# Reshaping a nanobody interface on an ABM domain protein

The target was an ABM domain-containing protein from Burkholderiales, and the sequence used may be just one domain of it. The binder was a nanobody (VHH). All structures and binding outcomes described here were computed, not measured.

Target sequence: MNITRINTFVAKDGMEKSLREFLVSIVPLVEQSQGCASCQLLQNQHKPNEFILIEAWDSVSAHKASLKNIPPEKFSVVAPMLANPPTGSYYAAQI

Starting nanobody: QVQLQESGGGLVQPGGSLRLSCAASGTLFKFYSMGWYRQAPGKERELVASIDMFGDIDYAESVEGRFTISRDNVKNTLYLQMNSLKPEDTAMYYCRDEDSKSWGQGTQVTVSS

Modelled complex:
């Protein structure tokens, strides 16, 4: 029943710090969303422009509903920092 | 100041197909959340399908399995493939940029014998 959402963000060269600061600001909004159990921001140690948000949700529907609670302006702010559109997938625990 | 232009509407028989297009201006199109909405006479405008910057897609229950939203980030174009059309799908169809809250002018879809 519980689901993990993993989102990957890649910063443009020189935008790593800006993207990190933006993602840090997003974590509380995600954590406060209904159905969110946890949200962790990670940076790839060998590729410092690469970041992952690992989120635990009660359901896929809870994660999808949470996106409506993020102010739309935040998506416009992050877009110039990104080398490419972010990616994301849902993962079910196997253990 | 996103400009959106829909096309591809028309008259089609039940069971038929249409493909709607929405040409969008702007260099950041690939990062935005986009949606298709429809409005039948006397009804409120309703969401039909949406796609966000991650590529996550949602459909209204009434169209799931029959309609497919997609986007071409090279051409800055949003698509709606509509299959197995029913008279109930008759409406003016609008594309929307969810981030700027901009609407297109709409394209009419009529499903009738």

Residues are numbered sequentially along each chain, not by an antibody scheme. The starting nanobody sat on a surface of strands, helices and loops, which it met through CDR1 and CDR2. In CDR1, Lys30 lay against the target's Pro85, while Phe31 rested on the target's helical Ala79 and loop residues Leu82, Asn84 and Pro85. In CDR2, Met53 and Phe54 shared the target's Pro86, and Phe54 also reached Asn7, Phe9 and Thr87 on its strands.

The rest of the CDR2 contact was largely polar. Asp56 formed a salt bridge with the target's Arg5, Ile57 made a backbone hydrogen bond to the target's Lys64, and Asp58 paired with that same lysine.

Each mutant was built on the best design so far, called the parent, and compared with it. All mutations were in the nanobody.

## 1. Phe31→Met/Tyr32→Phe/Phe54→Leu

Both interface phenylalanines became non-aromatic hydrophobic residues, and Tyr32, which had no stable target contact, lost its hydroxyl. Once these mutations were made, the predicted interaction was severely undermined. The mutant could not be placed reliably on the target. Methionine and leucine lack a flat ring face, so hydrophobicity alone may not have been enough.

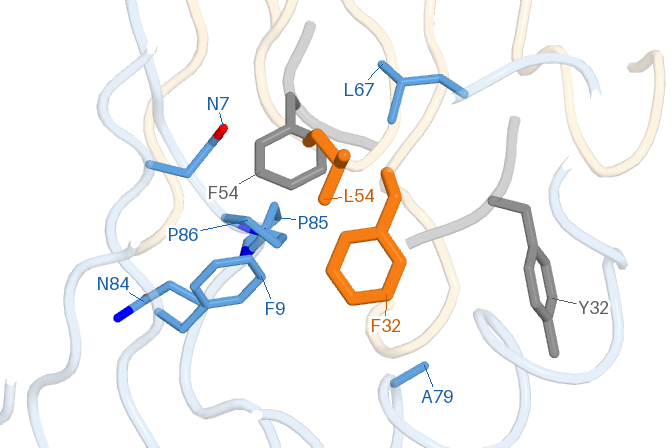
Phe54→Leu and Tyr32→Phe with target Asn7, Phe9, Ala79 and Pro86, showing old side chains in gray, new ones in orange and target residues in blue. Throughout, dashed lines are the polar contacts of just the one model drawn; the description keeps to bonds found in a majority of the models.

## 2. Phe31→Lys/Ile57→Val/Asp58→Gln

Lysine replaced the ring lying on the target's Leu82 and Pro85, and both residues engaging the target's Lys64 changed. The prediction was a much worse binder, with no dependable binding position. A charge on a largely nonpolar patch and the removal of a salt-bridging acid were both plausible costs.

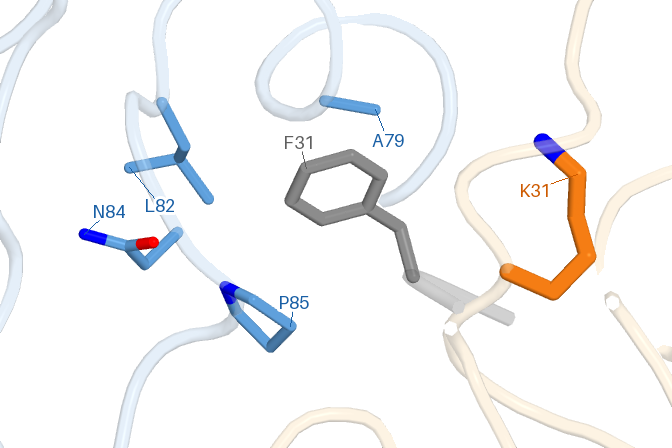
Phe31→Lys with target Ala79, Leu82, Asn84 and Pro85.

## 3. Tyr32→Ser/Phe54→Gln/Asp58→Gln

Tyr32 shrank, while glutamines replaced Phe54, on the target's Phe9 and Pro86, and Asp58, the partner of its Lys64. This nanobody was likely to bind far more loosely than the parent. Its placement was uncertain, but a flexible amide would be a poor substitute for a ring packed against aromatic and proline side chains.

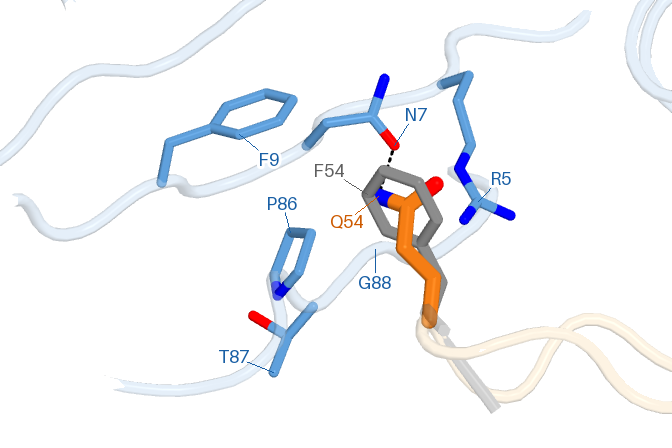
Phe54→Gln with target Asn7, Phe9, Pro86 and Thr87.

## 4. Asp52→Asn/Ile57→Thr/Asp99→Gln

Asp52 only grazed the target's Leu67, and Asp99 in CDR3 lightly brushed its Pro72, Phe75 and Ser76. Ile57 supplied the backbone hydrogen bond to the target's Lys64. Together, these mutations pushed predicted binding upward, and the mutant became the parent.

Asn52 and Gln99 kept the same faint contacts, and Thr57 kept the hydrogen bond. Met53 gained packing against the target's Phe75, while Asp58 lost its salt bridge to Lys64. Neutralizing two acids beside nonpolar target residues may have lowered the cost of shedding water, although no mutation could be credited individually.

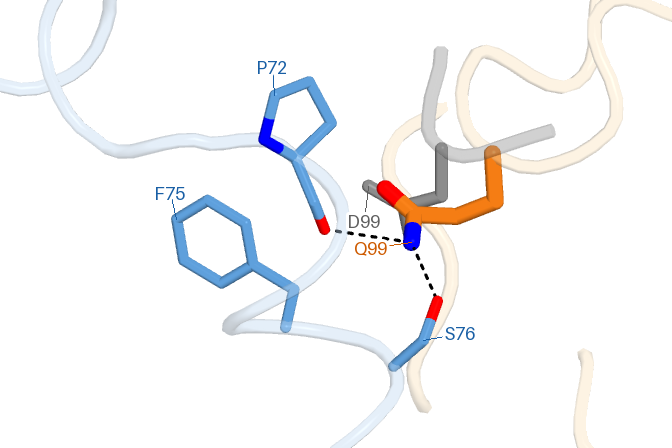
Asp99→Gln with target Pro72, Phe75 and Ser76.

## 5. Phe31→Gly/Asn52→Glu/Phe54→Glu

Phe31 lost the whole side chain that covered the target's Leu82 and Pro85. Acids replaced Asn52, near the target's Leu67, and Phe54, on its Phe9. With these changes, the modelled interaction was greatly weakened and no credible complex emerged. The mutant probably gave up nonpolar packing while adding charges that are costly to bury.

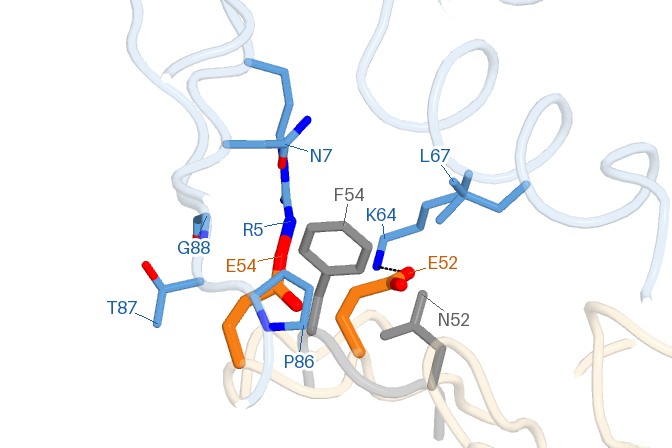
Phe54→Glu and Asn52→Glu with target Arg5, Asn7, Leu67 and Pro86.

## 6. Met53→Leu/Phe54→Gln/Gln99→Glu

Met53 lay on the target's Phe75 and Pro86, with Phe54 sharing that proline and Gln99 skimming the target's helix at Pro72. The result was a far poorer predicted binder, whose orientation was unresolved. Gln54 had now appeared in two such mutants, casting suspicion on the lost ring, though the restored negative charge at 99 may have contributed.

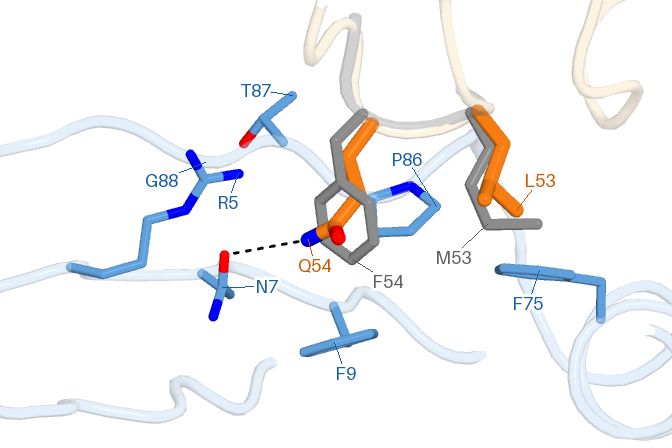
Phe54→Gln and Met53→Leu with target Phe9, Phe75, Pro86 and Thr87.

## 7. Phe31→Leu/Phe54→Ile/Asp56→Gly

Branched aliphatic residues replaced the rings on the target's Pro85 and Pro86, and glycine removed the partner of its Arg5. Binding was expected to be much looser than the parent's, and no trustworthy arrangement was found. Proline packs well against aromatic faces, which leucine and isoleucine cannot offer, but the missing salt bridge was another possible cause.

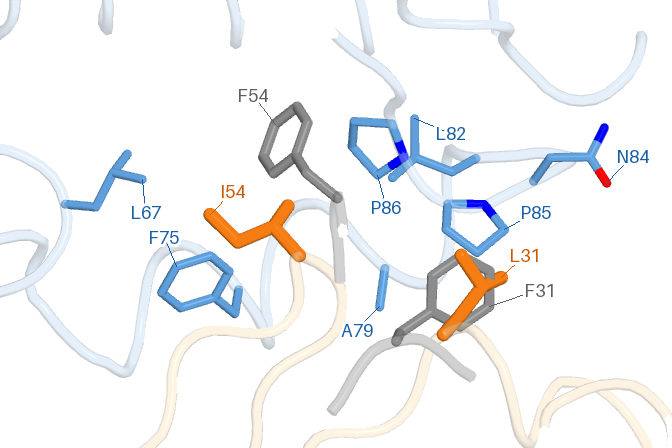
Phe54→Ile and Phe31→Leu with target Phe75, Leu82, Pro85 and Pro86.

## 8. Lys30→Arg/Phe31→Arg/Phe54→Leu

Arginines replaced both CDR1 residues on the target's Pro85, and leucine replaced the ring on its Phe9 and Pro86. This combination drove computed binding sharply downward, leaving the docking in doubt. Arginine has a flat end group, but its charge probably suited the patch around the target's Leu82 poorly.

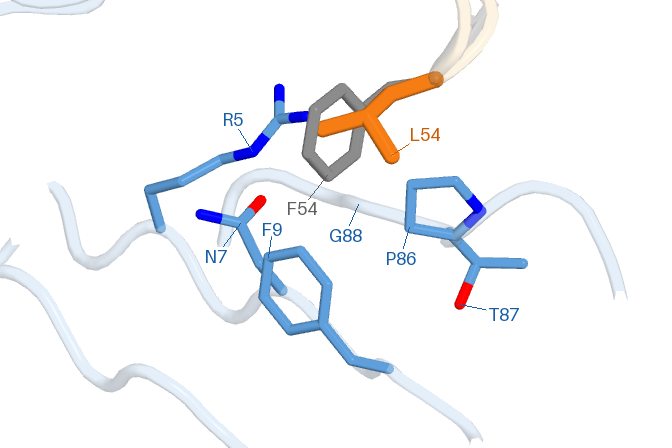
Phe54→Leu, with the mutant laid onto the earlier design's pose, beside target Asn7, Phe9, Pro86 and Thr87.

## 9. Phe31→Ile/Asp56→Asn/Thr57→Asp

Phe31 had covered the target's Ala79 and adjoining loop, Asp56 had paired with its Arg5, and Thr57 had bonded to its Lys64. After these mutations, the predicted interaction was badly eroded, although Phe54 was intact. No reliable contacts could be read. Moving the acid one position along apparently did not compensate for losing the ring, the original ion pair, or both.

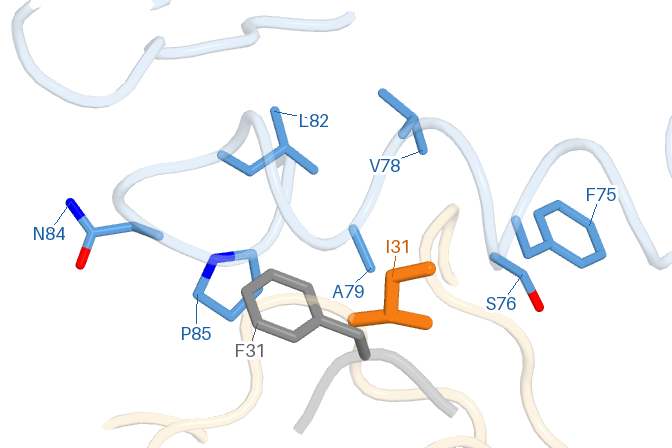
Phe31→Ile with target Ala79, Leu82, Asn84 and Pro85.

## 10. Asn52→Val/Met53→Tyr/Phe54→Val

Three consecutive CDR2 residues changed: Asn52 near the target's Leu67, Met53 on its Phe75 and Pro86, and Phe54 on its strands. The computed outcome was a much weaker binder without a well-defined position. A ring at 53 did not rescue the mutant, perhaps because neighboring side chains point in different directions and cannot fill the same space.

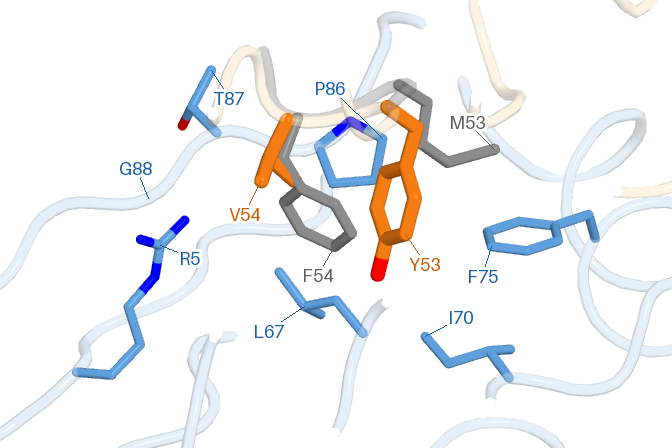
Phe54→Val and Met53→Tyr with target Leu67, Phe75, Pro86 and Thr87.

## 11. Lys30→Val/Phe54→Met/Asp56→Tyr

Valine shortened the side chain on the target's Pro85, methionine replaced the ring on its Phe9, and tyrosine replaced the acid facing its Arg5. The mutant was predicted to hold far less tightly than the parent, and its binding mode remained unclear. Methionine may have been too flexible to imitate a rigid ring, and tyrosine could not preserve an ion pair.

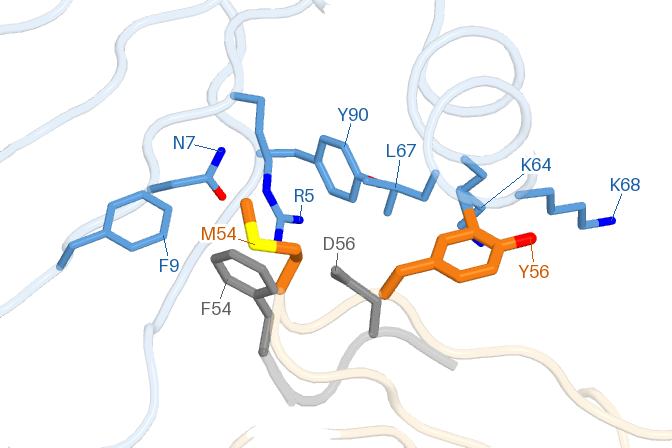
Phe54→Met and Asp56→Tyr with target Arg5, Asn7, Phe9 and Lys64.

## 12. Met53→Ile/Thr57→Tyr/Gln99→Val

Met53 packed against the target's Phe75 and Pro86, Thr57 hydrogen-bonded to its Lys64, and Gln99 lightly touched its Pro72, Phe75 and Ser76. These mutations moved predicted binding downward, though less drastically than the earlier losses.

Ile53 kept both packing partners. Tyr57 lost the hydrogen bond and merely grazed Lys64, while Val99 retained only a faint contact with Pro72. The bulky tyrosine may have shifted the backbone out of bonding position. Keeping Phe31, Phe54 and Asp56 may explain why the complex remained defined.

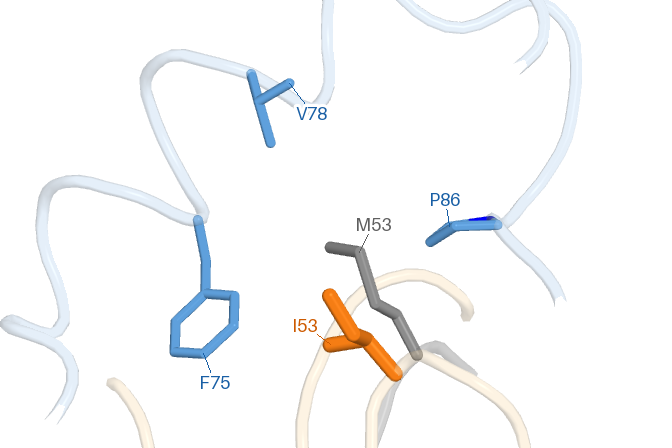
Met53→Ile with target Phe75, Val78 and Pro86.

## 13. Phe31→Tyr/Met53→Leu/Phe54→Glu

The ring on the target's Leu82 and Pro85 gained a hydroxyl, while both residues on its Pro86 were replaced. Once these changes were in place, the expected interaction was heavily impaired, with no convincing fit. An acid on the nonpolar surface at 54 was the likeliest cause, so the result said little about the milder change at 31.

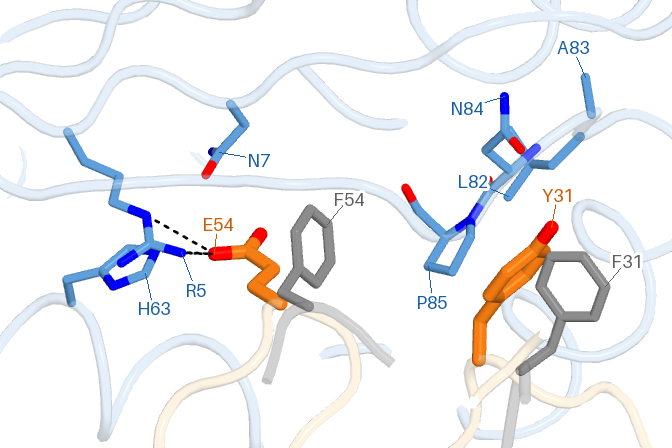
Phe31→Tyr and Phe54→Glu with target Arg5, Asn7, Leu82 and Pro85.

## 14. Lys30→Arg/Asp56→Arg/Gln99→Lys

Lys30, on the target's Pro85, stayed positive, while the partner of the target's Arg5 reversed its charge and Gln99, near its Pro72, gained one. This made a far worse predicted binder that could not be positioned with confidence. Both phenylalanines remained, so the rings alone were insufficient. Repulsion between the nanobody's Arg56 and the target's Arg5 was a reasonable explanation.

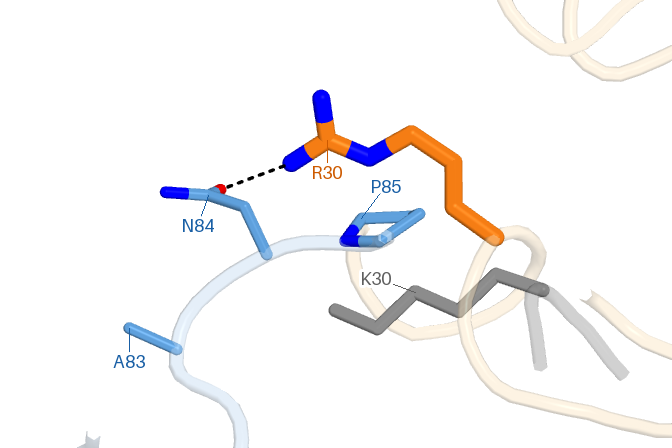
Lys30→Arg with target Ala83, Asn84 and Pro85.

## 15. Lys30→Arg/Phe54→Tyr/Asp56→Thr

Arginine replaced the lysine on the target's Pro85, the ring on its Asn7 and Phe9 gained a hydroxyl, and threonine replaced the acid at its Arg5. Binding was likely much looser than the parent's, with no settled pose. The hydroxyl may not have fitted, but the lost salt bridge prevented a separate judgment of Tyr54.

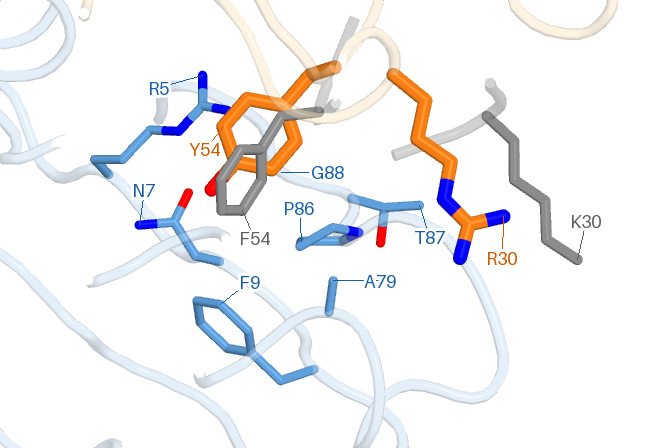
Phe54→Tyr and Lys30→Arg with target Arg5, Asn7, Phe9 and Pro86.

## 16. Phe31→Leu/Phe54→Asn/Asp56→Tyr

The residues contacting the target's Pro85, Pro86 and Arg5 all changed. The set sent modelled binding steeply downward, and the complex was poorly defined. Removing both rings and the ion pair together probably left too little to orient the nanobody.

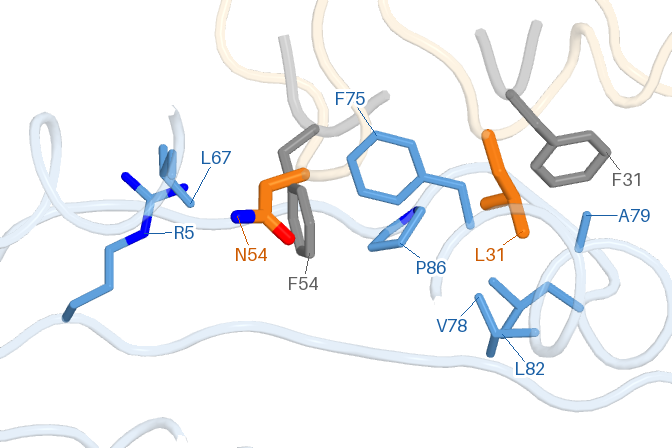
Phe54→Asn and Phe31→Leu with target Arg5, Ala79, Leu82 and Pro86.

## 17. Lys30→Arg/Phe31→Gln/Asn52→Leu

Both CDR1 residues on the target's Pro85 changed, along with Asn52 at the edge of its Leu67. With these mutations, the predicted interaction was strongly undermined, and no placement could be trusted. Since Phe54 and Asp56 were untouched, this pointed toward a need for the ring at 31, without clearing Arg30 or Leu52.

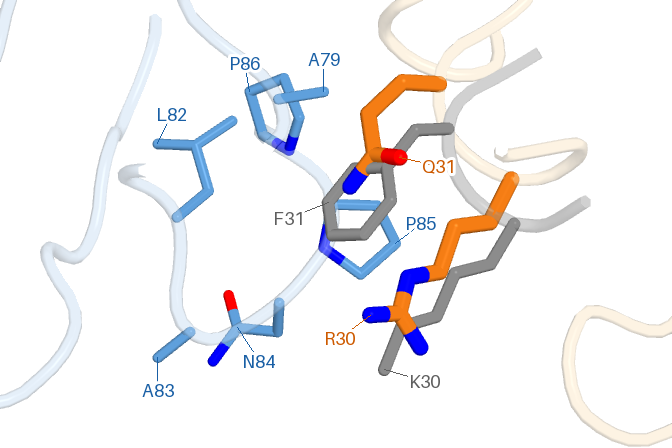
Phe31→Gln and Lys30→Arg with target Ala79, Leu82, Asn84 and Pro85.

## 18. Asn52→Val/Asp56→Glu/Thr57→Trp

Valine replaced Asn52 near the target's Leu67, the acid paired with its Arg5 grew longer, and tryptophan replaced the threonine bonded to its Lys64. The forecast was a much poorer binder, lacking a reliable orientation. Glutamate kept the charge but perhaps not the geometry, and tryptophan may have crowded the target's helix, as suspected for Tyr57.

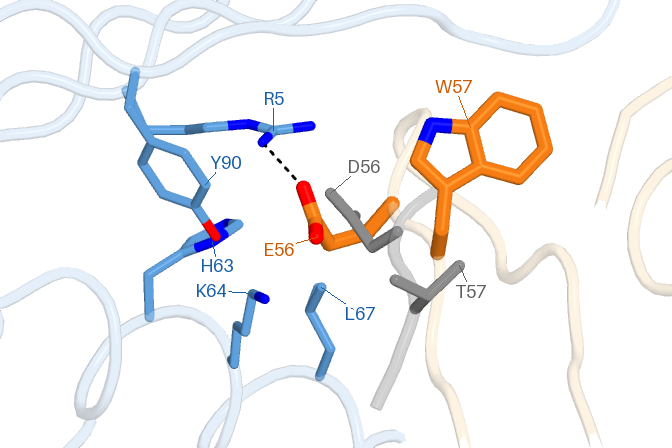
Asp56→Glu and Thr57→Trp with target Arg5, His63, Lys64 and Leu67.

## 19. Leu28→Asn/Phe31→Tyr/Gly55→Arg

Neither Leu28 in CDR1 nor Gly55 in CDR2 had a persistent target contact, whereas Phe31 covered the target's Ala79, Leu82, Asn84 and Pro85. This mutant was predicted to bind more tightly than the parent and replaced it.

Tyr31 kept all of that packing, Asn28 brushed the target's Ala79, and Arg55 made no lasting contact. Elsewhere, Tyr32 now lay against the target's Phe75 and Ser76, and Gln99 settled onto its Pro72. The loops may have seated more closely on that helix, although the contacts did not reveal which mutation was responsible. The tolerance of Tyr31 here suggested that its partners had caused the loss in mutant 13.

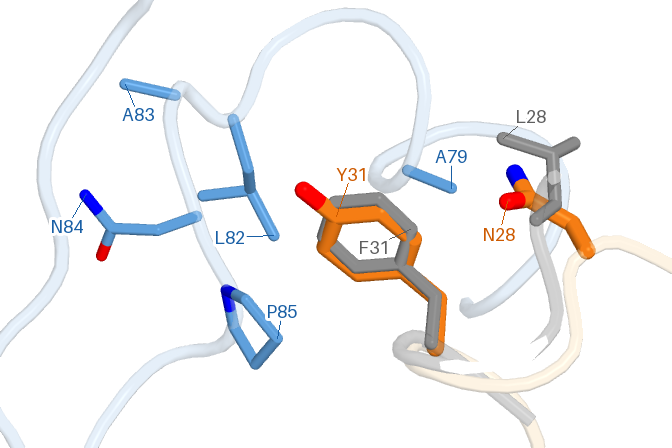
Phe31→Tyr and Leu28→Asn with target Ala79, Leu82, Asn84 and Pro85.

## The resulting nanobody

Mutant 19 was the best overall, carrying Leu28→Asn/Phe31→Tyr/Asp52→Asn/Gly55→Arg/Ile57→Thr/Asp99→Gln. Its predicted binding was far better than the starting design's, and its modelled interface was moderately confident.

Final sequence: QVQLQESGGGLVQPGGSLRLSCAASGTNFKYYSMGWYRQAPGKERELVASINMFRDTDYAESVEGRFTISRDNVKNTLYLQMNSLKPEDTAMYYCRDEQSKSWGQGTQVTVSS

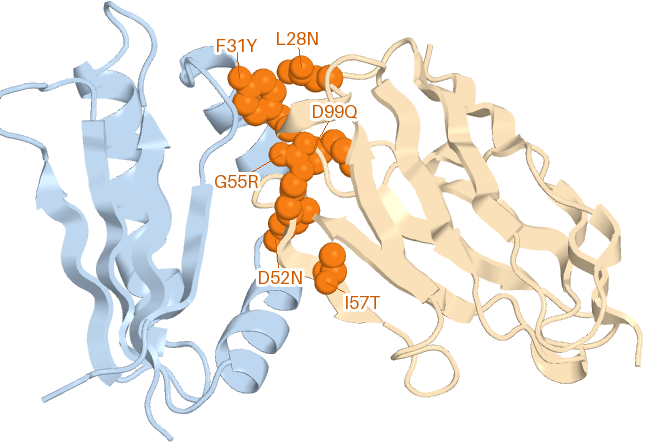
The whole final complex, with the target pale blue, the nanobody pale orange and side chains that differ from the start as orange spheres.

## What this target wants from a binder

The predictions favored two aromatic anchors: phenylalanine or tyrosine at nanobody position 31, on the target's Ala79, Leu82, Asn84 and Pro85, and phenylalanine at 54, on its Asn7, Phe9, Pro86 and Thr87. Around them, the best model had Lys30 on the target's Pro85, hydrophobic Met53 on its Phe75 and Pro86, and Tyr32 on its Phe75 and Ser76.

On the polar side, they favored Asp56, which paired with the target's Arg5 and finally also packed against its Leu67, and a compact residue such as Thr57 that preserved the backbone hydrogen bond to its Lys64. Asp58 ended up paired with the target's Lys68. Neutral amides suited 52 and 99, with Gln99 packing against the target's Pro72 and hydrogen-bonding to its backbone.

The predictions disfavored non-aromatic residues at 31, every tested replacement of Lys30, Phe54 or Asp56, and large rings at 57. Because mutations always came in groups, these preferences remain inferences. Overall, the predictions favored keeping both rings and the Arg5 salt bridge while adjusting the lightly engaged positions around them.